The target is a DUF4219 domain-containing protein from Prunus dulcis, the almond; the sequence used may be only one domain of it.

Target sequence: MASEPGTAELRTPVFNGENYEFWSIRMKTILKSHGLWDLVENGFDVSDPKPGKEEEEGSKVAEVEKSTMAEILMKDARALGLIQSAVSDQIFPKILNEETSKGAWDILKQEFRGDK

The binder is an antibody Fv, a heavy and a light variable domain, each numbered sequentially along its own chain.

Starting design: VH: QVQLQQSGDDLVKPGASVKLSCKASGYNFANDAFDWIKQRPGQGLEWIGRILYLLGKTYYNEIFKGKATLTVDISSSTAYIQLSSLSSEDSAVYFCARGRLGRPYFEYWGQGTSVTVSS VL: DIQMTQSPASLSASVGETVTITCRTSGDIKNYLAWYQQKQGKSPQLLVYNANNLADGVPSRFSGSGSVTQYTLKISSLQPEDFGNYYCQHYYDETLTFGGGTKVEIK

Predicted structure:
Amino acid sequence: MASEPGTAELRTPVFNGENYEFWSIRMKTILKSHGLWDLVENGFDVSDPKPGKEEEEGSKVAEVEKSTMAEILMKDARALGLIQSAVSDQIFPKILNEETSKGAWDILKQEFRGDK
Amino acid sequence: QVQLQQSGDDLVKPGASVKLSCKASGYNFANDAFDWIKQRPGQGLEWIGRILYLLGKTYYNEIFKGKATLTVDISSSTAYIQLSSLSSEDSAVYFCARGRLGRPYFEYWGQGTSVTVSS
Amino acid sequence: DIQMTQSPASLSASVGETVTITCRTSGDIKNYLAWYQQKQGKSPQLLVYNANNLADGVPSRFSGSGSVTQYTLKISSLQPEDFGNYYCQHYYDETLTFGGGTKVEIK
């Protein structure tokens, strides 16, 4: 395993409660570089509780749905982890109960956009 | 809530290709899908295929493999269908519709794009 | 692939009548079936999903029923705006299939 000269891992900026606009632009860029920003911005919908929960059956559609949904959930967990790593221990409690990347992102936006 | 705006009608020559677009506005979940449906004049509905918005995975009706190619541009919320090697059998209205994982019925439909293949 | 047969291909009815349209399938589709209405020159619109759930904004005179391999759309007290084409669609397997359609005409 060898790194080429001039290549570096993107460093996740850490939000400490100041300069939200600056942090959010950098963080959005990082999420885009991982192909995750559209998931964070738009979120995803779980199966409609009534139709999708009425009968769980062995249809081919249901099986394809499970594996595809698992892939989306794995991507969301990765995006959420990046956001959590990008906040200080002082900020983390504000998002600790959020189970989706969109949920965590929106809380920070709602609380800090336009600060100062 | 969701609105699907399709590109304008096309008049094309046999053997050519055409690319039709479907722009979604409003709310777009990452697990939404775009489906394309063909309707020849005076005839019924025929499912062409589906593309998943975020993952880009495609599913085709077997009879349209080689004829239709589905793509999506996430940044513009736009789905595309390219139809190749056009013949008179391809003259039809093409609809886009929105499906979703677990709910592959079509709640939202575009207005349709008429493609006319003439010599 | 599961085959679908929609009947009748056309019917004539007067305002106020009750009509039924049937879809039969070659195998059990476990209620993964929708019904659509399409008026002349317009896009299809969803009426019923999962065999018997009425879509938002659809008048209660429309109802879906059936199970396994036979499904029915019922239109009670037909109104002038109900004339047009109707399609069933299953989504049980990877290929989404529409029925052949039923044209409902004014008598």
């Amino acid at each position: 395993m060898a790194s080429e000269p001039g290549t570096a891992e993107l460093r996740t900026p850490v939000f400490n409660g100041e300069n939200y606009e600056f942090w959010s632009i950098r963080m959005k860029t990082i999420l885009k570089s991982h192909g995750l920003w559209d998931l964070v911005e738009n979120g995803f919908d779980v199966s409609d509780p009534k139709p999708g929960k009425e009968e769980e059956e062995g249809s081919k559609v249901a099986e394809v749905e499970k594996s595809t949904m698992a892939e989306i959930l794995m991507k969301d967990a990765r995006a959420l982890g990046l956001i959590q790593s990008a906040v200080s221990d002082q900020i983390f409690p504000k998002i600790l109960n959020e189970e989706t990347s969109k949920g965590a992102w929106d809380i920070l936006k709602q609380e800090f956009r336009g600060d100062k | 809530q969701v609105q699907l705006q399709q590109s304008g009608d096309d008049l094309v020559k046999p053997g050519a290709s055409v690319k039709l677009s479907c722009k979604a506005s409003g709310y777009n979940f990452a697990n939404d899908a775009f489906d394309w449906i063909k309707q020849r004049p005076g005839q019924g509905l025929e499912w062409i295929g589906r593309i998943l918005y975020l993952l880009g995975k495609t599913y085709y009706n077997e009879i349209f493999k080689g004829k239709a190619t589905l793509t999506v541009d996430i940044s513009s919320s736009t789905a595309y269908i390219q139809l190749s090697s056009l013949s008179s059998e391809d003259s039809a209205v093409y609809f886009c519709a929105r499906g979703r994982l677990g709910r592959p019925y079509f709640e939202y439909w575009g207005q349709g794009t008429s493609v006319t293949v003439s010599s | 692939d599961i085959q679908m047969t929609q009947s009748p291909a056309s019917l004539s009815a007067s305002v106020g009548e009750t009509v039924t349209i049937t879809c039969r399938t070659s195998g059990d589709i476990k209620n993964y079936l929708a019904w659509y209405q399409q008026k002349q020159g317009k896009s299809p619109q969803l009426l019923v999903y999962n065999a018997n759930n009425l879509a938002d904004g659809v008048p209660s005179r429309f109802s879906g029923s059936g199970s396994v391999t036979q499904y029915t759309l019922k239109i009670s007290s037909l109104q002038p705006e109900d004339f047009g084409n109707y399609y069933c669609q299953h989504y049980y397997d990877e290929t989404l299939t529409f029925g052949g359609g039923t044209k409902v005409e004014i008598k």

Every structure and binding effect described here comes from calculation, not from an experiment.

The starting design leans on its heavy chain. In CDR-H1, F29 and N31 pack against the target's F44 and D45, N31 also hydrogen-bonds to the backbone of D45, and A30 pairs backbone to backbone with the target's G43. In CDR-H2, L54 covers L39, L55 lies over E71, I72 and K75, K57 forms a salt bridge with E71, and Y59 meets V64. Framework residue I74 adds a contact with D38. In CDR-H3, R100 and R103 both pair with the acid D45, L101 rests on E65, T68 and M69, and the backbone of G102 hydrogen-bonds to E65. The light chain contributes little: Y32 and Y92 touch the target's S59. The site is therefore mixed, with greasy patches set among acids and lysines.

Each mutant below is compared with the template, the best design so far. A swap joins the template only if the mutant is the better predicted binder.

## Trial 1: heavy G102->L

The swap puts leucine at G102 of CDR-H3, and it is predicted to be deleterious. In the template, G102 has no side chain to offer and serves through its backbone hydrogen bond to the target's E65. The mutant's interface is not modelled reliably enough to read new contacts, so the cause stays open. One possibility is that the added bulk does not fit here. The template keeps G102.

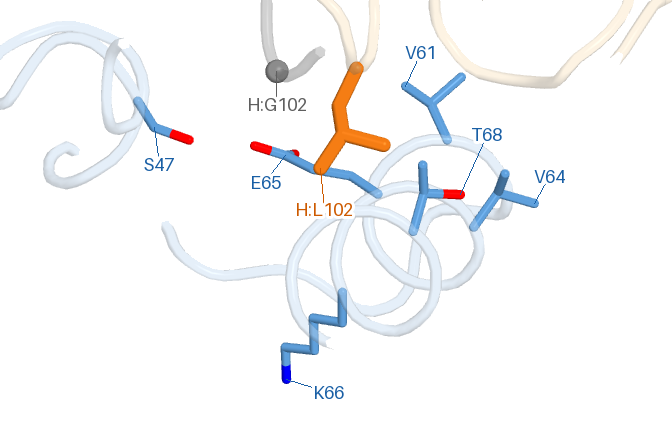
Heavy G102->L near the target's V61, V64, E65 and T68, with the mutant laid onto the earlier pose; old side chain gray, new one orange, target residues blue. In every panel, a dashed line is a polar contact in that particular model; the text counts only contacts that most of the models share.

## Trial 2: heavy L54->F

Here L54 of CDR-H2 becomes phenylalanine, and the calculation strongly disfavors it. The template's leucine packs on the target's L39, a sensible greasy pairing. Phenylalanine is also greasy but larger, so size may be the difficulty. No dependable pose is available to test that idea, and L54 stays.

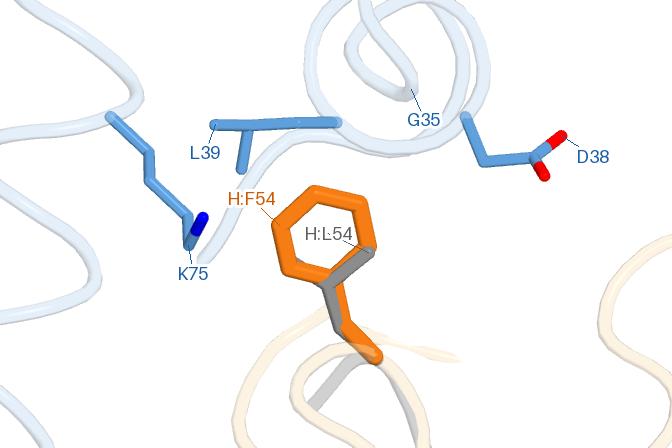
Heavy L54->F beside the target's G35, D38, L39 and K75.

## Trial 3: heavy N28->F

This swap replaces polar N28, at the start of CDR-H1, with phenylalanine. Predicted affinity increases. The contacts do not say why: asparagine only grazes the target's N42, and phenylalanine does no more. F28 nevertheless enters the template.

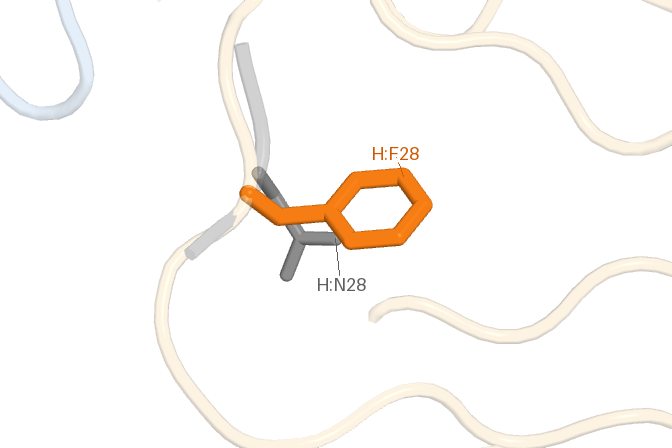
Heavy N28->F in CDR-H1, where no target residue lies close enough to be drawn.

## Trial 4: heavy F29->K + heavy L54->F

One swap is new, lysine for F29 in CDR-H1; the other brings back phenylalanine at heavy position 54. Together they are predicted to be beneficial. F29 packed on the target's F44 and D45. K29 keeps both, adds G43, and hydrogen-bonds to the backbone of N42. F54 holds the L39 contact that leucine had and reaches K75 as well, while A30 loses its touch on L39. A positive charge near the acid D45 plausibly helps at position 29, but the pair was tried together, so neither swap can claim the gain. The same L54->F did badly in Trial 2, in a template without F28 or K29, so its value appears to depend on its surroundings. K29 and F54 are both carried forward.

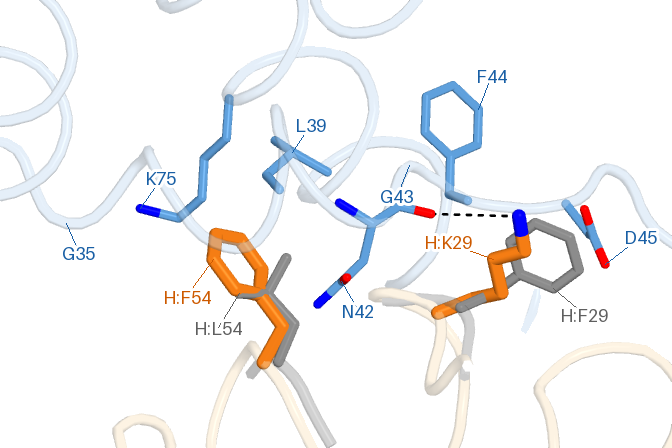
Heavy F29->K and L54->F among the target's L39, N42, G43, F44, D45 and K75.

## Trial 5: light N31->L + light Y92->F

Both swaps fall in the light chain, N31 in CDR-L1 and Y92 in CDR-L3, and the pair is predicted to be neutral. L31 packs on the target's P51 just as N31 did. F92 lacks tyrosine's hydroxyl and gives up the contact with S59, only brushing V61 instead. Elsewhere, heavy Y27 gains a contact with N42 and heavy I74 loses D38. The likely reading is that these light-chain contacts carry little weight, though offsetting effects cannot be excluded. The template is unchanged.

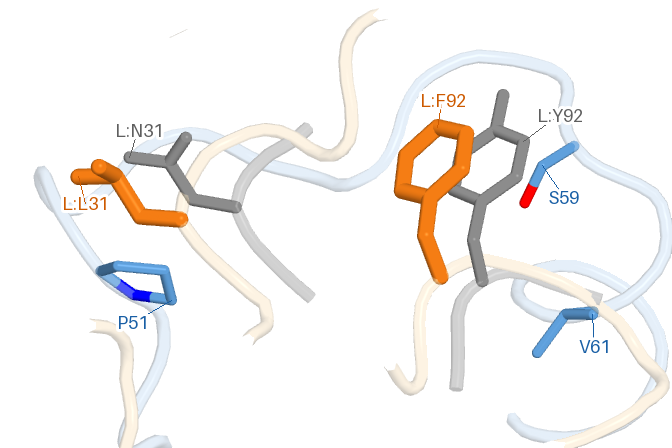
Light N31->L and Y92->F near the target's P51, S59 and V61.

## Trial 6: heavy A30->M + heavy N31->F

Two neighbors in CDR-H1 change, A30 to methionine and N31 to phenylalanine. This mutant is a much poorer predicted binder. In the template, A30 pairs through its backbone with the target's G43, while N31 packs on F44, D45 and M69 and its side chain hydrogen-bonds to the backbone of D45. Phenylalanine cannot make that hydrogen bond, which may account for part of the loss. The added bulk at position 30 may matter too; the swaps are not separated, and the mutant's pose is too uncertain to settle it. A30 and N31 remain.

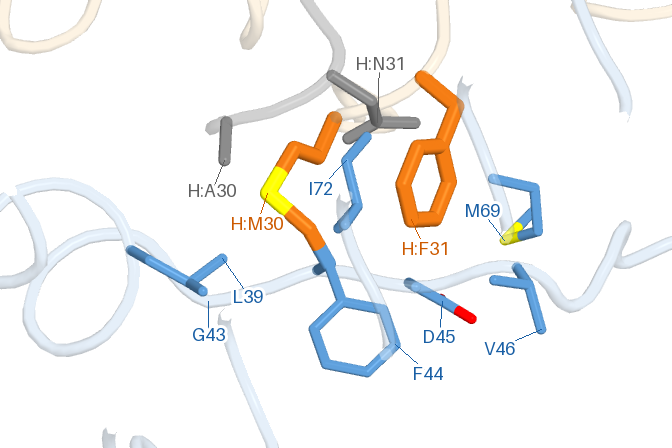
Heavy A30->M and N31->F facing the target's L39, G43, F44, D45, M69 and I72.

## Trial 7: heavy K29->Y + heavy L55->S

Tyrosine replaces K29 in CDR-H1 and serine replaces L55 in CDR-H2, and predicted affinity decreases sharply. K29 had been hydrogen-bonding to the backbone of the target's N42 and packing on G43, F44 and D45; L55 had been covering E71, I72 and K75. Tyrosine removes a positive charge near D45, and serine is a small polar stand-in for a greasy side chain. Either change could hurt, and the mutant's unreliable pose does not apportion the blame. The template holds on to K29 and L55.

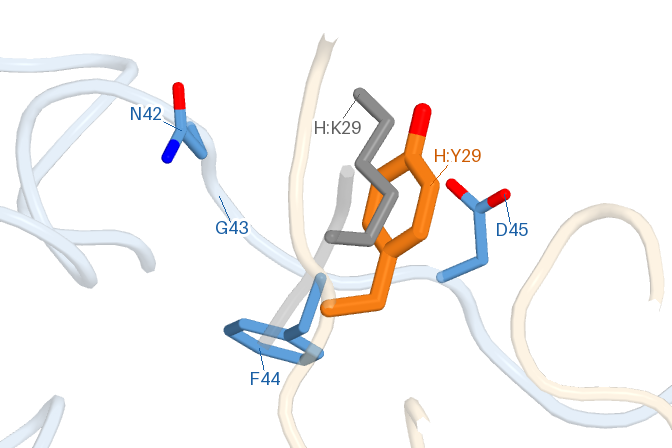
Heavy K29->Y near the target's N42, G43, F44 and D45, with the mutant laid onto the earlier pose.

## Trial 8: heavy F54->M

Methionine takes the place of F54 in CDR-H2. The calculation disfavors it. F54 packs on the target's L39 and K75; M54 keeps L39 but loses K75. Heavy Y27 picks up packing on N42 and a hydrogen bond to its backbone, yet this does not make up the difference. An aromatic ring probably suits the lysine better than methionine's flexible chain. F54 stays.

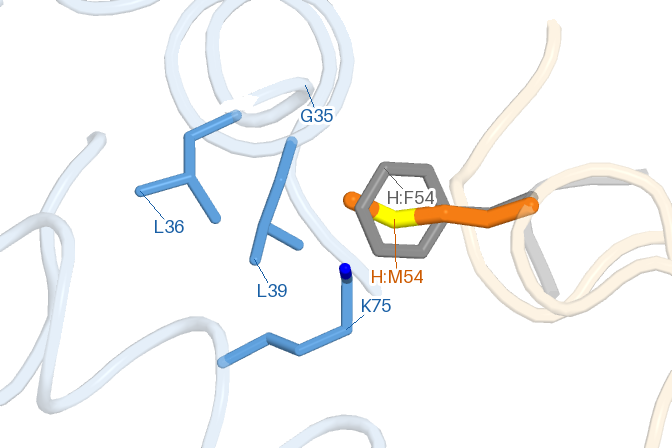
Heavy F54->M beside the target's G35, L36, L39 and K75.

## Trial 9: heavy N31->I + light E94->Q

Isoleucine replaces N31 in CDR-H1, and glutamine replaces E94 in the light chain's CDR-L3. The pair is predicted to be strongly deleterious. N31 packs on the target's F44, D45 and M69 and hydrogen-bonds to the backbone of D45; E94 packs on K60. Isoleucine cannot form the hydrogen bond, and glutamine lacks the negative charge that suits a lysine. Both losses are plausible causes, but no trustworthy mutant pose shows which dominates. Neither swap is kept.

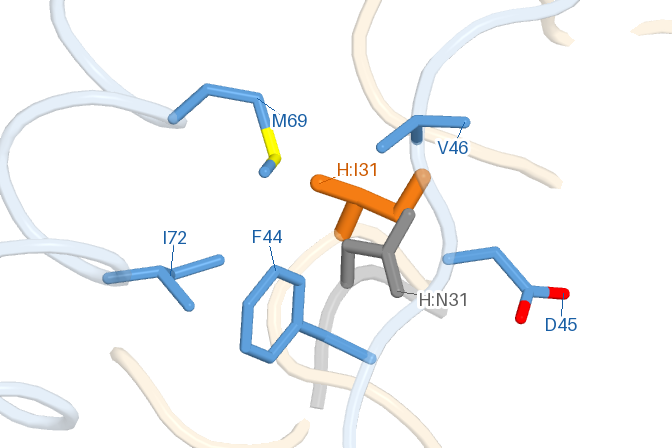
Heavy N31->I near the target's F44, D45, M69 and I72, with the mutant laid onto the earlier pose.

## Trial 10: heavy Y53->V

Y53 in CDR-H2 becomes valine, a large step down in predicted affinity. This may seem surprising, since Y53 only skims the target's D38 and N42. But V53 has no lasting contact at all, and the whole pose shifts: L55 lets go of I72 and K75, and R103 leaves D48. New contacts from F54 to I72, P104 to V61 and light Y32 to S59 do not compensate. Valine is smaller and lacks tyrosine's polar hydroxyl, which may be why it cannot fill in here. Y53 is retained.

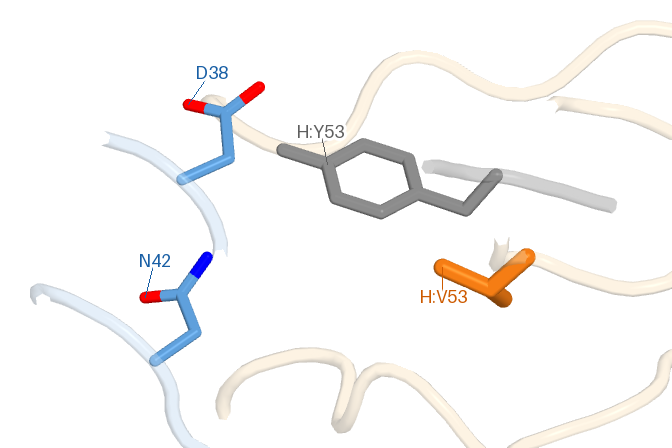
Heavy Y53->V near the target's D38 and N42.

## Trial 11: heavy K57->N

Asparagine replaces K57 in CDR-H2, and the outcome is predicted to be neutral. K57 forms a salt bridge with the target's E71; N57, uncharged and shorter, makes no steady contact. Losing an ion pair at no predicted cost suggests that this one adds little to binding. With no gain to justify the change, K57 remains.

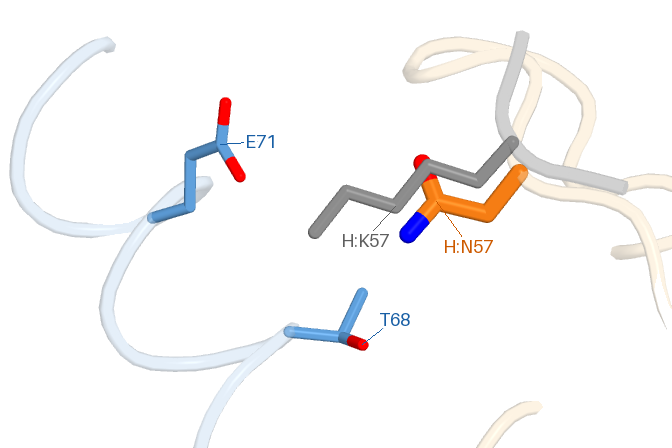
Heavy K57->N near the target's T68 and E71.

## Trial 12: heavy Y59->H + light N50->Q

Y59 of CDR-H2 becomes histidine and light N50 of CDR-L2 becomes glutamine; the calculation finds almost no net change. H59 merely grazes V64, where Y59 packed on it, and Q50 swaps N50's contact with P51 for a faint touch on K50. The hydrogen bond from the backbone of G102 to E65 also disappears, as do the R103 contact with D48 and the light Y32 contact with P51. So many small losses without a penalty hint that none is critical alone, although the two swaps could be masking each other. The template stands.

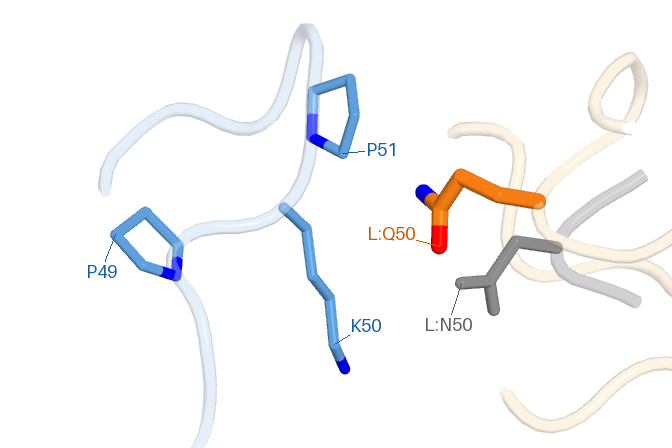
Light N50->Q near the target's P49, K50 and P51.

## Trial 13: light Y32->L

Leucine replaces Y32 in CDR-L1, and this too is predicted to be neutral. Y32 packs on the target's P51, whereas L32 does little more than graze E56. The contact with P51 therefore seems dispensable, in line with the other light-chain swaps around that proline. Y32 stays.

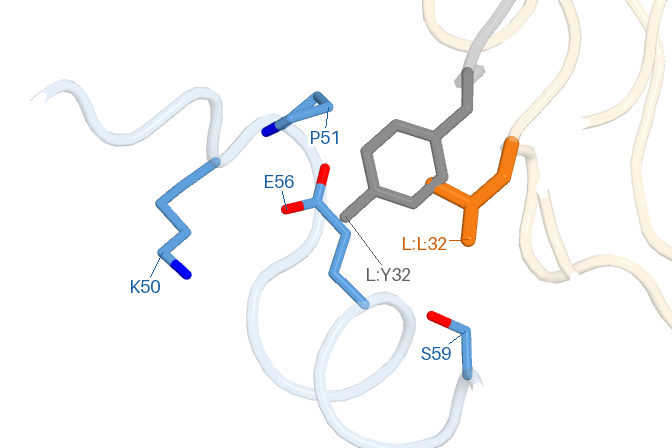
Light Y32->L near the target's K50, P51, E56 and S59.

## Trial 14: heavy L55->V

L55 of CDR-H2 is shortened to valine, giving a poorer predicted binder. Leucine spans the target's E71, I72 and K75; valine keeps only E71. L52 gains a contact with T68, but not enough to offset this. The simplest inference is size: valine is too small to cover the same patch. L55 is kept.

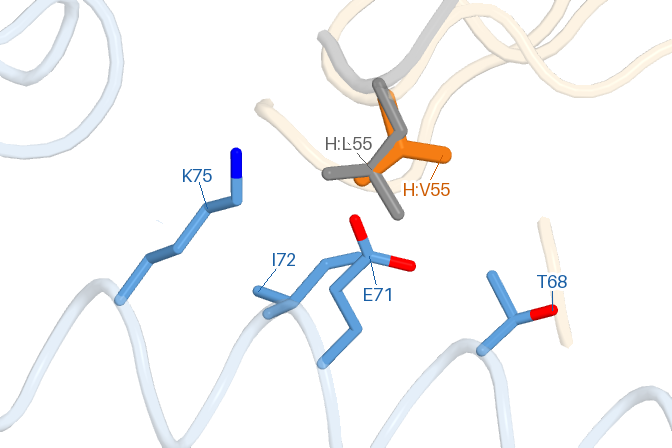
Heavy L55->V beside the target's T68, E71, I72 and K75.

## Trial 15: heavy G102->L

The swap from Trial 1 returns, now in a template carrying F28, K29 and F54. This time it is favored by the calculation. G102's backbone hydrogen bond to E65 gives way to side-chain packing on the target's V61, V64 and E65, a natural place for a greasy residue. The surroundings also adjust: A30 reaches I72 and R100 forms a salt bridge with D48, while R103 loses D48 and sits near the like-charged K50, and L101 leaves T68. Why the same leucine failed earlier is not explained by the contacts, but the background clearly matters. L102 joins the template.

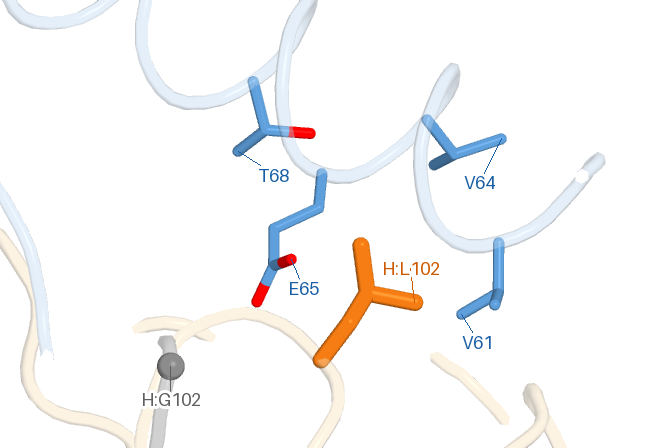
Heavy G102->L among the target's V61, V64, E65 and T68, with the old binder laid onto the new pose.

## Trial 16: heavy F106->P + light D93->G

Proline replaces F106 in CDR-H3, and glycine replaces D93 in CDR-L3. Predicted affinity falls steeply. Neither position explains this directly, since F106 has no steady contact before or after and position 93 only brushes V61 in both cases. The damage shows up elsewhere: L102 loses V61 and V64, and R100 loses its salt bridge with D48. Proline's restricted backbone may disturb the loop, but the swaps were not tested apart. Both are left out.

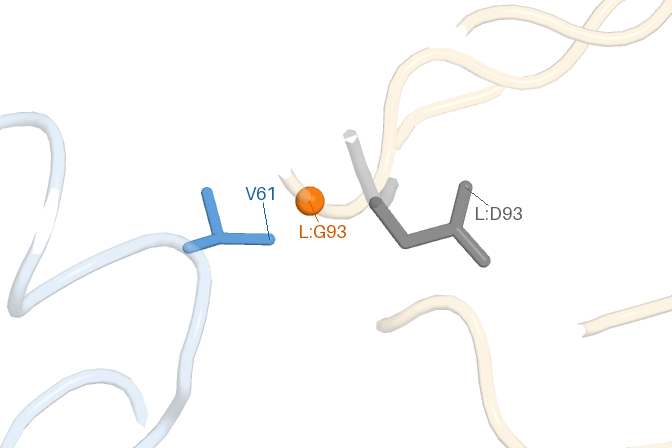
Light D93->G near the target's V61.

## The final design and its lessons

The best design is the template from Trial 15, carrying heavy N28->F, F29->K, L54->F and G102->L. It is a far better predicted binder than the start.

Final design: VH: QVQLQQSGDDLVKPGASVKLSCKASGYFKANDAFDWIKQRPGQGLEWIGRILYFLGKTYYNEIFKGKATLTVDISSSTAYIQLSSLSSEDSAVYFCARGRLLRPYFEYWGQGTSVTVSS VL: DIQMTQSPASLSASVGETVTITCRTSGDIKNYLAWYQQKQGKSPQLLVYNANNLADGVPSRFSGSGSVTQYTLKISSLQPEDFGNYYCQHYYDETLTFGGGTKVEIK

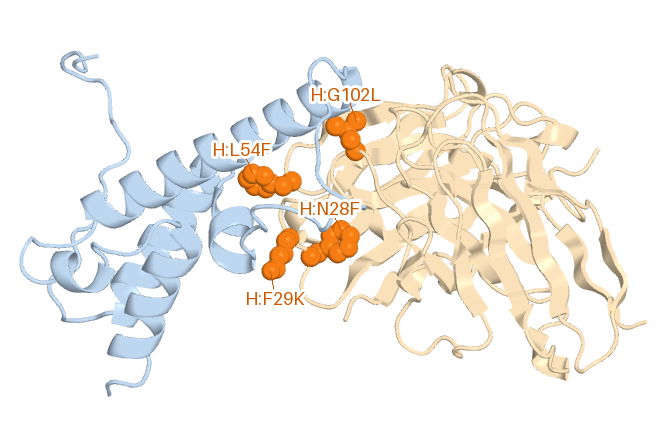
The whole final complex, with the target in pale blue, the binder in pale orange and the side chains that differ from the start as orange spheres.

What this target wants, according to the predictions, is a heavy chain that matches its mixed surface. In CDR-H1, position 29 favors a lysine, which pairs with D45 in the final model, though its benefit was never isolated. N31 should probably stay polar to hold the backbone of D45: both greasy replacements did badly, each alongside another swap. Phenylalanine at 28 helps for reasons the contacts leave unclear.

In CDR-H2, position 55 wants leucine's full greasy reach over E71, I72 and K75. Position 54 favors an aromatic ring over L39 and K75, but only once the surrounding changes are in place. Y53, which hydrogen-bonds to D38 in the final model, should not be cut down to valine. In CDR-H3, leucine at 102 suits V61 and V64, again only in the right background, and R100 answers the acids D45 and D48.

The light chain looks more forgiving at positions 31, 32, 50 and 92. E94 forms a salt bridge with K60 in the final model, so its charge is worth keeping, although that was not tested alone. The K57 salt bridge appears optional.

The predictions advise against greasy swaps at N31, shortened side chains at 53 and 55, and the joint change of F106 to proline and D93 to glycine. They also favor retesting a failed swap after its neighbors change, as positions 54 and 102 both show.